# Reading the acidic, aromatic face of a bacterial cupin

W43 is the residue to notice first. It sits in a surface loop of the target between two more aromatics, F42 and Y44, and acidic residues crowd around the trio: D41, D45, E47 and E48, with E15 and E29 nearby. A binder here meets flat, greasy rings and negative charge side by side.

The target is a cupin type-2 domain-containing protein from bacteria, and the sequence may be one domain of it. Cupins are known for their compact beta-barrel fold.

Target sequence: MKNLFDKKNIDWSKEISEILATGSNVRVERIVSTGQSSPKDFWYDQEEFEWVCVIQGEGIIDWADGARRTLKVGDWVLISPHEKHRVSSTTKEPPCIWLAFFWKE

The binder is a nanobody, a single antibody domain that usually reads its target through three loops, CDR1, CDR2 and CDR3. Its residues are numbered sequentially along the chain.

Starting binder: QVQLVESGGGLVQAGGSLRLSCAASGSLSSLKLVGWYRQAPGKQRDFLAVIFRSDSTNYADSVKGRFTISRDNAKNTAYLQMNSLKVEDTAVYYCAADYTYNFDMGYWGQGTQVTVSS

Computed backbone of the complex, before any changes:
């Protein structure tokens, strides 16, 4: 049985990503953060749409335009291609678990 | 399964230039991002530059305008062009890459020493 809240594959020293499913232009990832955040001055700039939800803990996403979203359990955002963003904070206890869908049109 | 090997480090005078190379054992085009970090003695690794599969780039403020990241997928090599080098740029430089867009790069090279003399 597969469970998104499974405590396996937790590394307290780094973020771990697991691919749960793939299609021709889509992938689904489970990402476990244990307090990690994006390095200073680092911004993601990706080709894909990203729909991401927090299913445990909390995470904070910053956008380059100054927008900021604190995501609690059940909160989600849609990130468009090339929308520069970063993760400025994640909880360590409990670990922050993200469920993310990435796709291209 | 990807191995990264940096080269091109060495001794250079302040104001000079160096180009670092990062050779990948697997296909560079399959990586979501490739980046460069550096670590000076007694300090933590600092992010410098990243290039995404889309060729979009992002730089640390300390190197903007002086450093340029690039890649050549045909040669499976990423590059860091470093211009206007300063003594404070002295460090071990690391290439890193990841398949999955996580915060911690999944693959690291062994590093190449860059020493900038006055």
């Amino acid at each position: 049985m597969k469970n998104l809240f499974d405590k396996k594959n937790i590394d307290w020293s780094k973020e771990i990503s697991e691919i749960l499913a793939t299609g021709s232009n889509v992938r689904v990832e489970r990402i476990v953060s244990t307090g990690q955040s994006s390095p200073k001055d680092f911004w993601y700039d990706q080709e894909e749409f990203e729909w991401v939800c927090v299913i445990q803990g909390e995470g904070i996403i910053d956008w380059a335009d100054g927008a900021r979203r604190t995501l609690k359990v059940g909160d989600w955002v849609l990130i468009s291609p090339h929308e520069k963003h970063r993760v400025s904070s994640t909880t360590k206890e409990p670990p922050c678990i993200w469920l993310a869908f990435f796709w291209k049109e | 399964q990807v191995q990264l090997v940096e080269s091109g480090g060495g001794l250079v005078q302040a104001g000079g230039s160096l180009r670092l190379s990062c050779a990948a054992s697997g296909s560079l085009s399959s990586l979501k991002l490739v980046g460069w970090y550096r670590q000076a003695p007694g300090k933590q690794r600092d992010f410098l530059a990243v290039i995404f599969r889309s060729d979009s780039t992002n730089y640390a403020d300390s190197v903007k305008g002086r450093f340029t990241i690039s890649r050549d997928n045909a040669k499976n090599t990423a590059y860091l062009q470093m211009n206007s080098l300063k003594v404070e740029d002295t460090a071990v430089y690391y290439c890193a890459a990841d398949y999955t867009y996580n915060f911690d790069m999944g693959y690291w090279g062994q590093g190449t020493q860059v020493t900038v003399s006055s």

Structures and outcomes alike are computed; no experiment has tested whether any replacement strengthens or weakens binding. Each step is compared with the reference, the best design so far.

## K to N at position 32

Q: K32 is a binder residue in CDR1. What happens when its positive charge gives way to a neutral amide?

A: The replacement scores below the reference, so K32 stays. The model gives no dependable placement for either version, so there are no contacts to compare. Losing a positive charge near so many target acids is a possible reason, but only an inference.

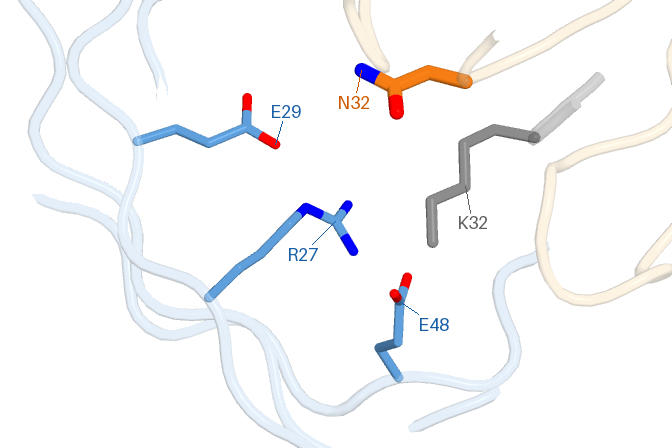
K32N in the binder, with the old side chain in gray, the new one in orange and target residues R27, E29 and E48 in blue. Only one of the repeated predictions is pictured each time, with dashes for its possible hydrogen bonds; a bond that most other predictions lack is treated as absent in the text.

## R to Y at position 53

Q: R53 lies in CDR2. Can a neutral aromatic ring take the place of its long, charged side chain?

A: This is a predicted loss, and R53 is kept. Again neither version has a trustworthy placement. Y removes a positive charge, which may suit an acidic surface less well, but the model shows no contact to confirm that.

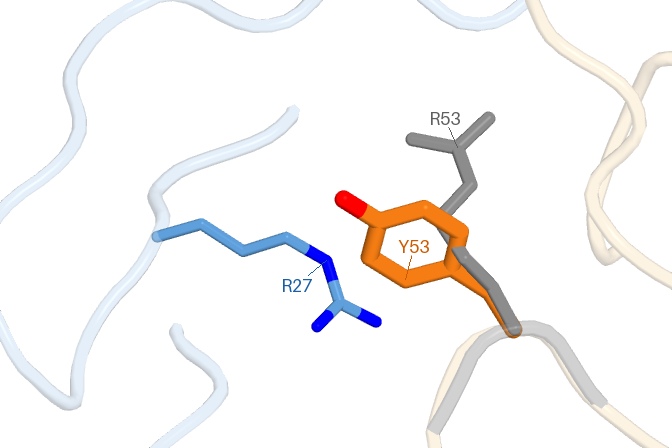
R53Y in the binder, with the old binder laid onto the new pose and target residue R27 shown.

## S to K at position 56

Q: S56, also in CDR2, is small and polar. What does a long, positive side chain do there?

A: It is predicted to be deleterious, and the reference does not change. Charge alone would suggest the opposite near acidic residues. With no reliable placement before or after, the result stays unexplained.

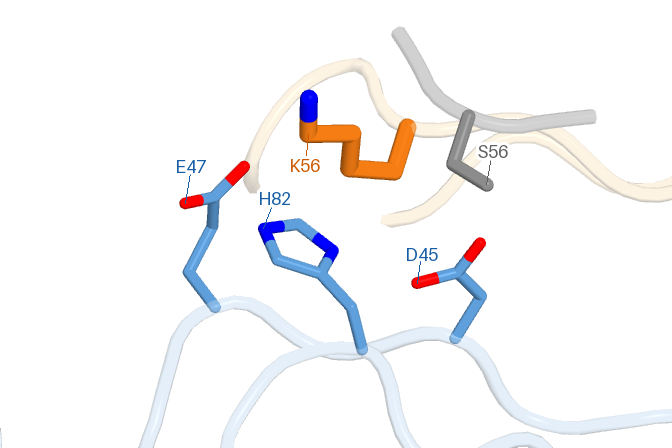
S56K in the binder, near target residues D45, E47 and H82.

## S to G at position 54, with N to S at position 58

Q: Two CDR2 residues change together here, S54 losing its side chain and N58 becoming a smaller polar residue. How does the pair fare?

A: The pair scores below the reference and is set aside. Neither design has a placement firm enough to read contacts from, and the step cannot say which replacement is responsible.

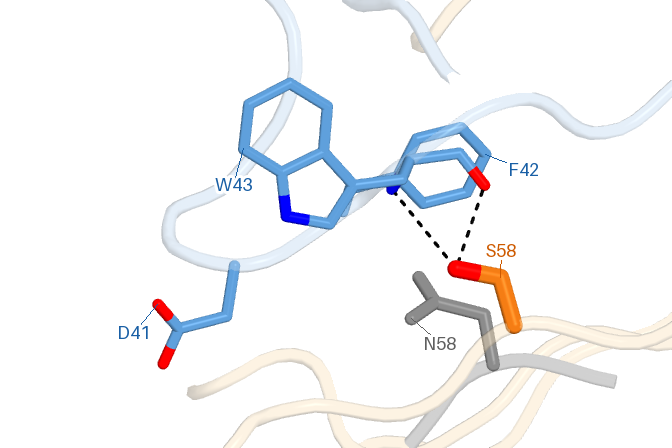
N58S in the binder, with target residues D41, F42 and W43.

## N to R at position 102

Q: N102 sits in CDR3. What does a longer, positively charged side chain do in its place?

A: A large predicted gain follows, and R102 enters the reference. What N102 did is unknown, because the earlier design had no dependable placement. In the new model, the R102 side chain hydrogen-bonds to the backbone of target E15. Its length and positive charge plausibly suit this acidic surface better than a short, neutral amide.

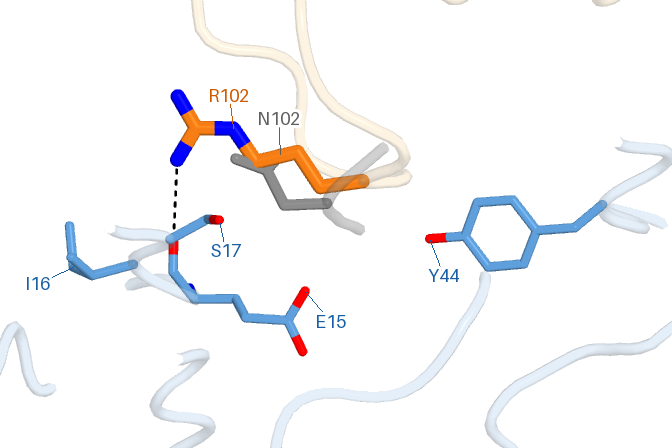
N102R in the binder, with target residues E15, I16, S17 and Y44.

## V to F at position 50

Q: V50, in CDR2, lies against target F42. Does a larger, aromatic side chain work there?

A: It is predicted to be strongly damaging, so V50 stays. The V50 contact with F42 belongs to the reference; with F50 the model no longer settles on a reliable placement. The added bulk may be too much for the space, though without a clear new pose that is a guess.

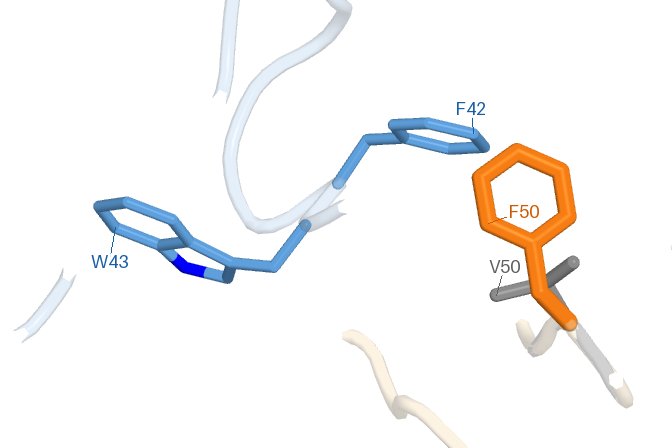
V50F in the binder, with the variant laid onto the earlier design's pose beside target residues F42 and W43.

## T to V at position 57

Q: T57 is a CDR2 residue with no lasting contact to the target. Does trading its hydroxyl for a methyl group matter?

A: The model predicts a loss, and T57 remains. V57 makes no lasting target contact either, so the interface does not explain the result.

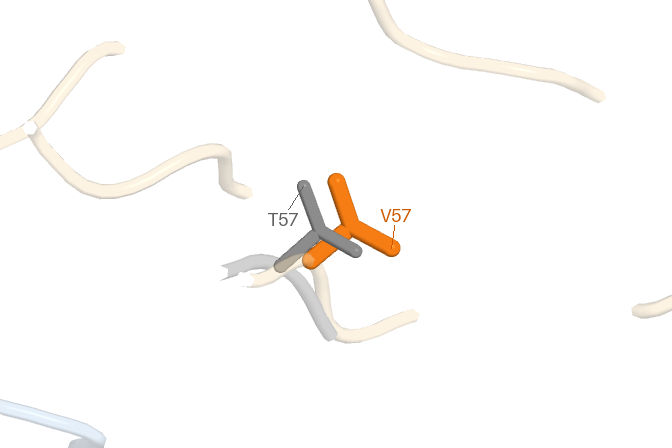
T57V in the binder, with no target residue close enough to be drawn.

## Y to V at position 101

Q: Y101, in CDR3, touches target Y44, Q46, E48 and F102. Can a small aliphatic residue replace it?

A: V101 is predicted to destabilize the complex, and Y101 is retained. The Y101 side chain also hydrogen-bonds to E48, while its backbone bonds to Y44. V101 keeps the backbone bond and the contact with F102 but loses the rest. Nearby, R102 gives up its bond to the E15 backbone and reaches I31 instead, T100 leaves E29, and D104 moves against E15. The likely reason is that V has neither the ring nor the hydroxyl.

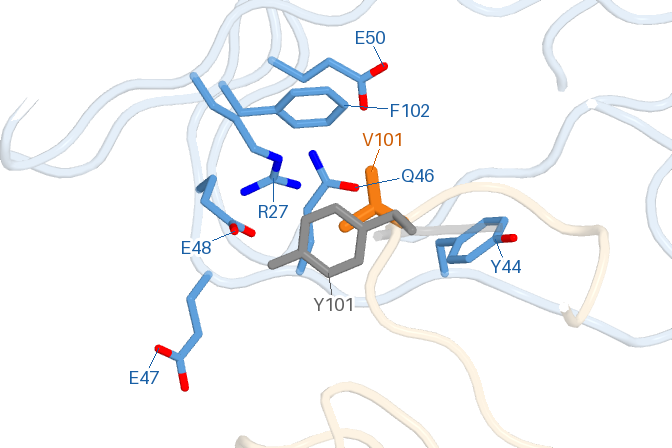
Y101V in the binder, with target residues R27, Y44, Q46, E47, E48, E50 and F102.

## S to G at position 54

Q: The same S54 replacement is now tried alone, against a different reference. S54 only grazes target D45, E47 and H82. What if its side chain goes?

A: This is a predicted gain, and G54 is carried forward. G54 keeps only a faint contact with E47. Elsewhere S56 gains a hydrogen bond to H82, while L33 loses its contact with F42. Glycine's small size may ease the fit of the loop, but these mixed changes do not prove it.

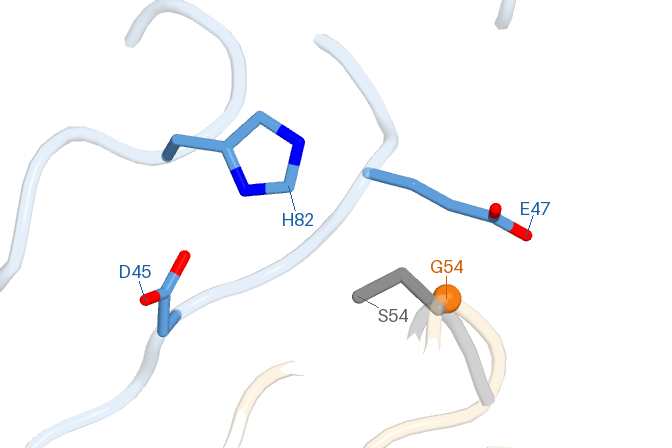
S54G in the binder, with target residues D45, E47 and H82.

## R to S at position 53, with T to R at position 100

Q: One arginine leaves CDR2 and another appears in CDR3. R53 forms a salt bridge with target E47, and T100 rests against I19 and E29. What does the pair do?

A: It scores above the reference, and both replacements are adopted. S53 still reaches E47, now through a hydrogen bond. R100 keeps the contacts with I19 and E29, adds S17, and its side chain hydrogen-bonds to the S17 backbone. A positive charge beside E29 may help, but the credit cannot be divided between the two.

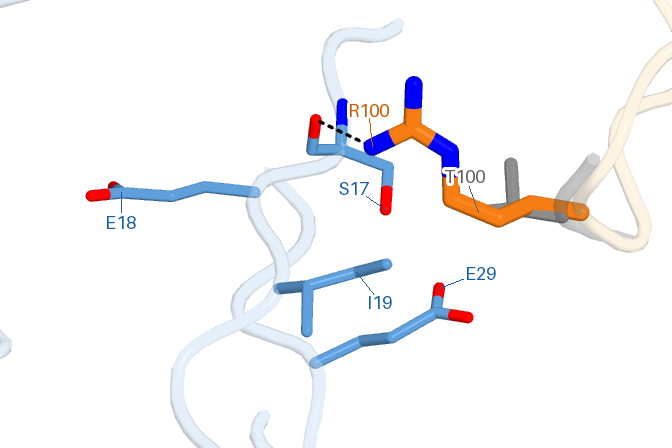
T100R in the binder, with target residues S17, E18, I19 and E29.

## Y to K at position 59

Q: Y59 is a CDR2 residue at the edge of the interface, lightly touching target D41. Would a positive charge there be useful?

A: The replacement is predicted to be neutral, and Y59 stays in the reference. K59 has the same slight contact with D41. With so little contact, the side chain probably has little influence.

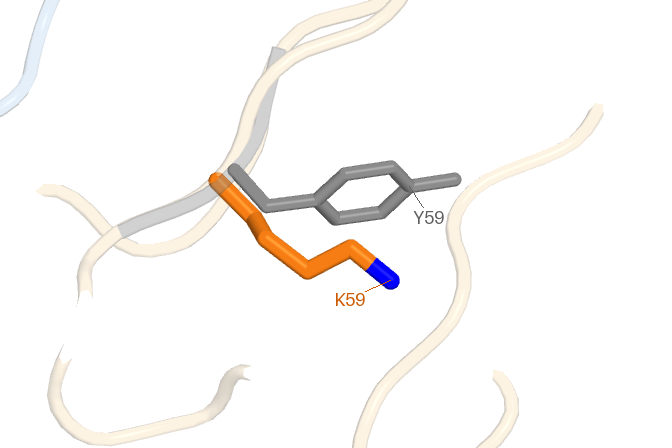
Y59K in the binder, with no target residue close enough to be drawn.

## R to K at position 102

Q: R102 bonds to the E15 backbone but lies near target K14, a like charge. Does another long, positive side chain do the same job?

A: It is predicted to be tolerated, with no real change, so R102 is kept. K102 preserves the hydrogen bond to the E15 backbone, and neighboring F103 gains contact with V87. The shared length and charge probably explain why the two are so alike.

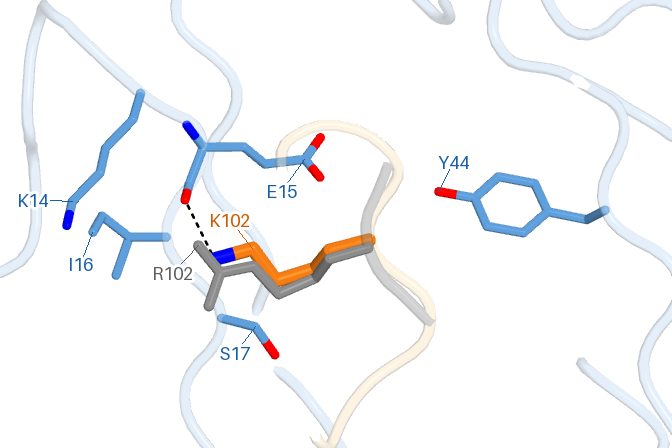
R102K in the binder, with target residues K14, E15, I16, S17 and Y44.

## Y to R at position 59

Q: Position 59 comes up again, now with arginine. Does this larger positive side chain make more of D41?

A: No clear difference is predicted, and the reference holds. R59 touches D41 as lightly as Y59 does, which again suggests a position of little consequence.

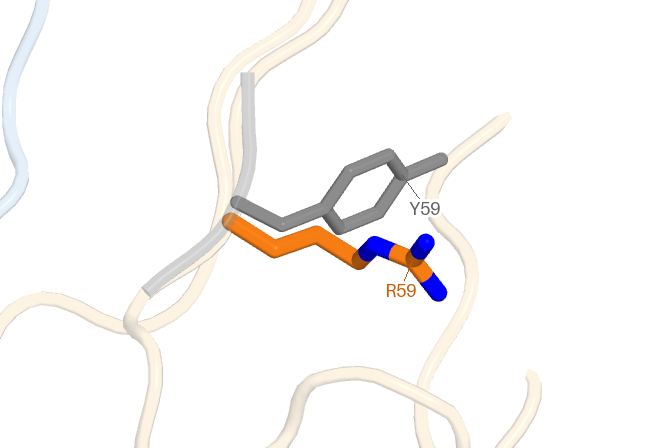
Y59R in the binder, with no target residue close enough to be drawn.

## F to L at position 103

Q: F103, in CDR3, spreads over target E15, Q36, S37, S38, P39, F42 and Y44. What happens when its ring becomes a smaller aliphatic side chain?

A: L103 is predicted to be advantageous and joins the reference. It keeps E15, Q36, S37 and Y44, adds V87, and gives up S38, P39 and F42. Its backbone bond moves from Y44 to E15. R100 gains a bond to the S17 side chain, while R102 swaps its side-chain bond to the E15 backbone for a backbone bond to Y44. A smaller nonpolar group may simply fit with less crowding.

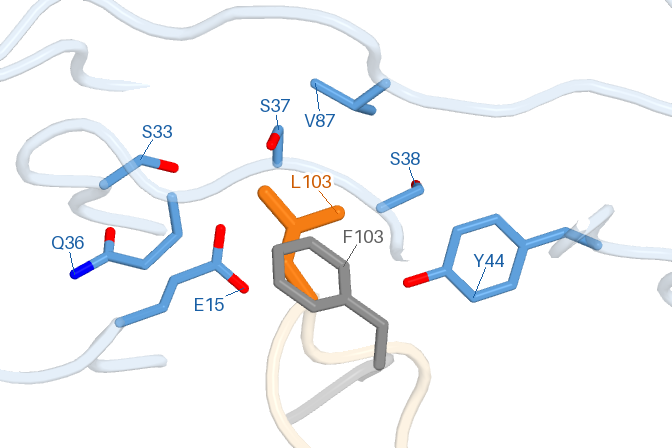
F103L in the binder, with target residues E15, S33, Q36, S37, S38, Y44 and V87.

## F to I at position 52

Q: F52, in CDR2, lies against target Y44 and D45. Is an aliphatic side chain enough there?

A: The predicted loss is large, and F52 stays. I52 touches the same two residues, L33 gains contact with Y44, and the L103 backbone gains a bond to Y44. The contact list therefore does not account for the drop; losing an aromatic ring beside Y44 is a plausible cause.

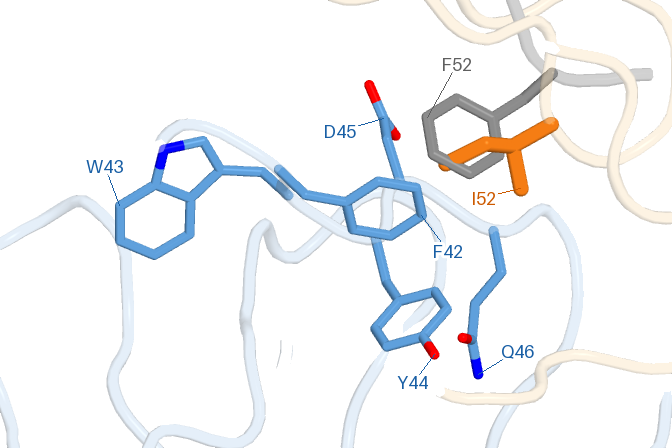
F52I in the binder, with target residues F42, W43, Y44, D45 and Q46.

## R to H at position 102, with L to F at position 103

Q: Two CDR3 neighbors change together, R102 to a shorter ring and L103 back to phenylalanine. How does the pair compare?

A: It falls far below the reference and is not adopted. R102 had rested against S17, with its backbone bonded to Y44; H102 instead bonds to both the backbone and side chain of E15. F103 regains S38, P39 and F42, keeps L103's other contacts, and bonds through its backbone to Y44 rather than E15. S56 gains a bond to H82, but L33 loses F42, F47 loses P39, and R100 loses its bond to the S17 side chain. The bulkier F103 may disturb these neighbors, though the two replacements cannot be separated.

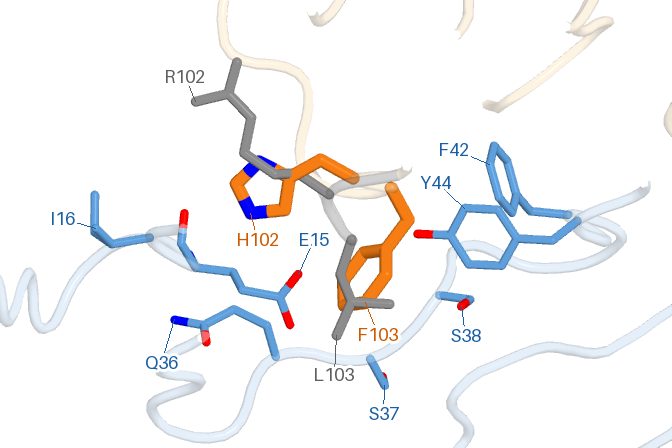
R102H and L103F in the binder, with target residues E15, I16, Q36, S37, S38, F42 and Y44.

## N to L at position 58

Q: N58, in CDR2, lies against W43 and hydrogen-bonds to its backbone. Would a greasy side chain suit this aromatic patch better?

A: It is predicted to be highly deleterious, and N58 remains. L58 touches both F42 and W43 but has no hydrogen bond to W43. S56 also loses D45, and although the L103 backbone gains a bond to Y44, the Y101 backbone loses its own. The likely reason is that a nonpolar side chain cannot replace the amide's hydrogen bond.

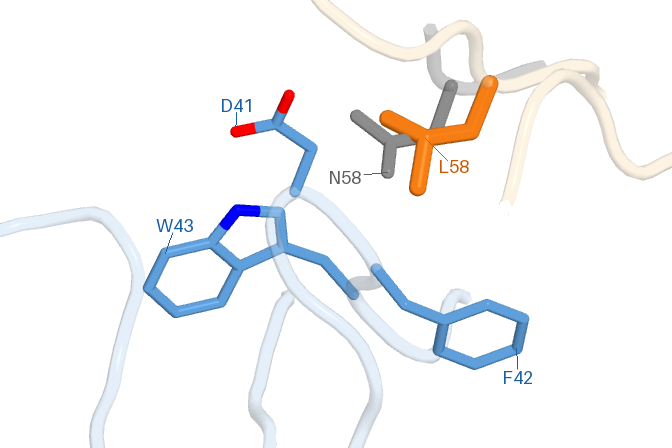
N58L in the binder, with target residues D41, F42 and W43.

## The best design

The overall best is the reference after F to L at position 103. It carries S53, G54, R100, R102 and L103, and its predicted gain over the start is large.

Final binder: QVQLVESGGGLVQAGGSLRLSCAASGSLSSLKLVGWYRQAPGKQRDFLAVIFSGDSTNYADSVKGRFTISRDNAKNTAYLQMNSLKVEDTAVYYCAADYRYRLDMGYWGQGTQVTVSS

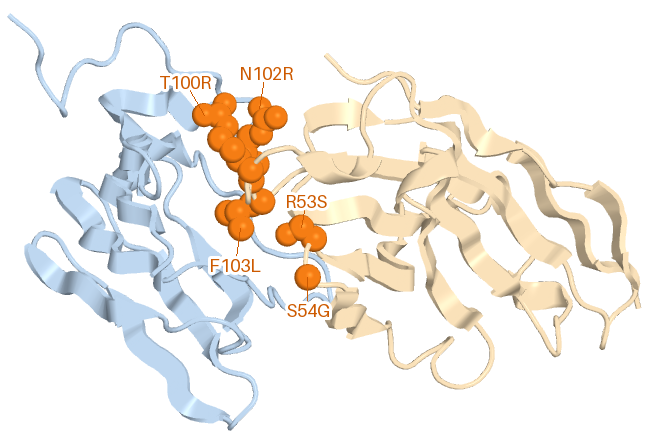
The whole final complex, with the target in pale blue, the binder in pale orange and the side chains that differ from the start as orange spheres.

## What this target wants from a binder

The predictions favor a binder that meets the aromatic loop with well-fitted CDR2 residues and lets CDR3 handle the polar and acidic surroundings.

In CDR2, position 50 favors a compact nonpolar side chain against F42, and position 52 an aromatic one beside Y44. Position 58 favors asparagine, which can both touch W43 and bond to its backbone; leucine gains surface but loses that bond. Glycine helps at position 54 when tried alone. Position 59 accepts Y, K or R with little difference.

In CDR3, Y101 pairs a ring with a hydrogen bond to E48, and valine does not make up for it. Position 102 favors a long, positive side chain, R or K; histidine was tried only alongside a change at 103. There, leucine is predicted to be better than phenylalanine, most clearly when changed alone. R100 looks useful near S17 and E29, but it arrived together with S53, so its own share is unknown. In CDR1, K32 forms a salt bridge with E48 in the final model, which fits the predicted loss with asparagine.

What to avoid is bulk at position 50, loss of the ring at 52 or 101, and a purely greasy side chain at 58. Nor does positive charge help everywhere: lysine at position 56 is a predicted loss. More contacts do not guarantee a better design either, since phenylalanine at 103 touches more of the target than leucine does and still is not favored.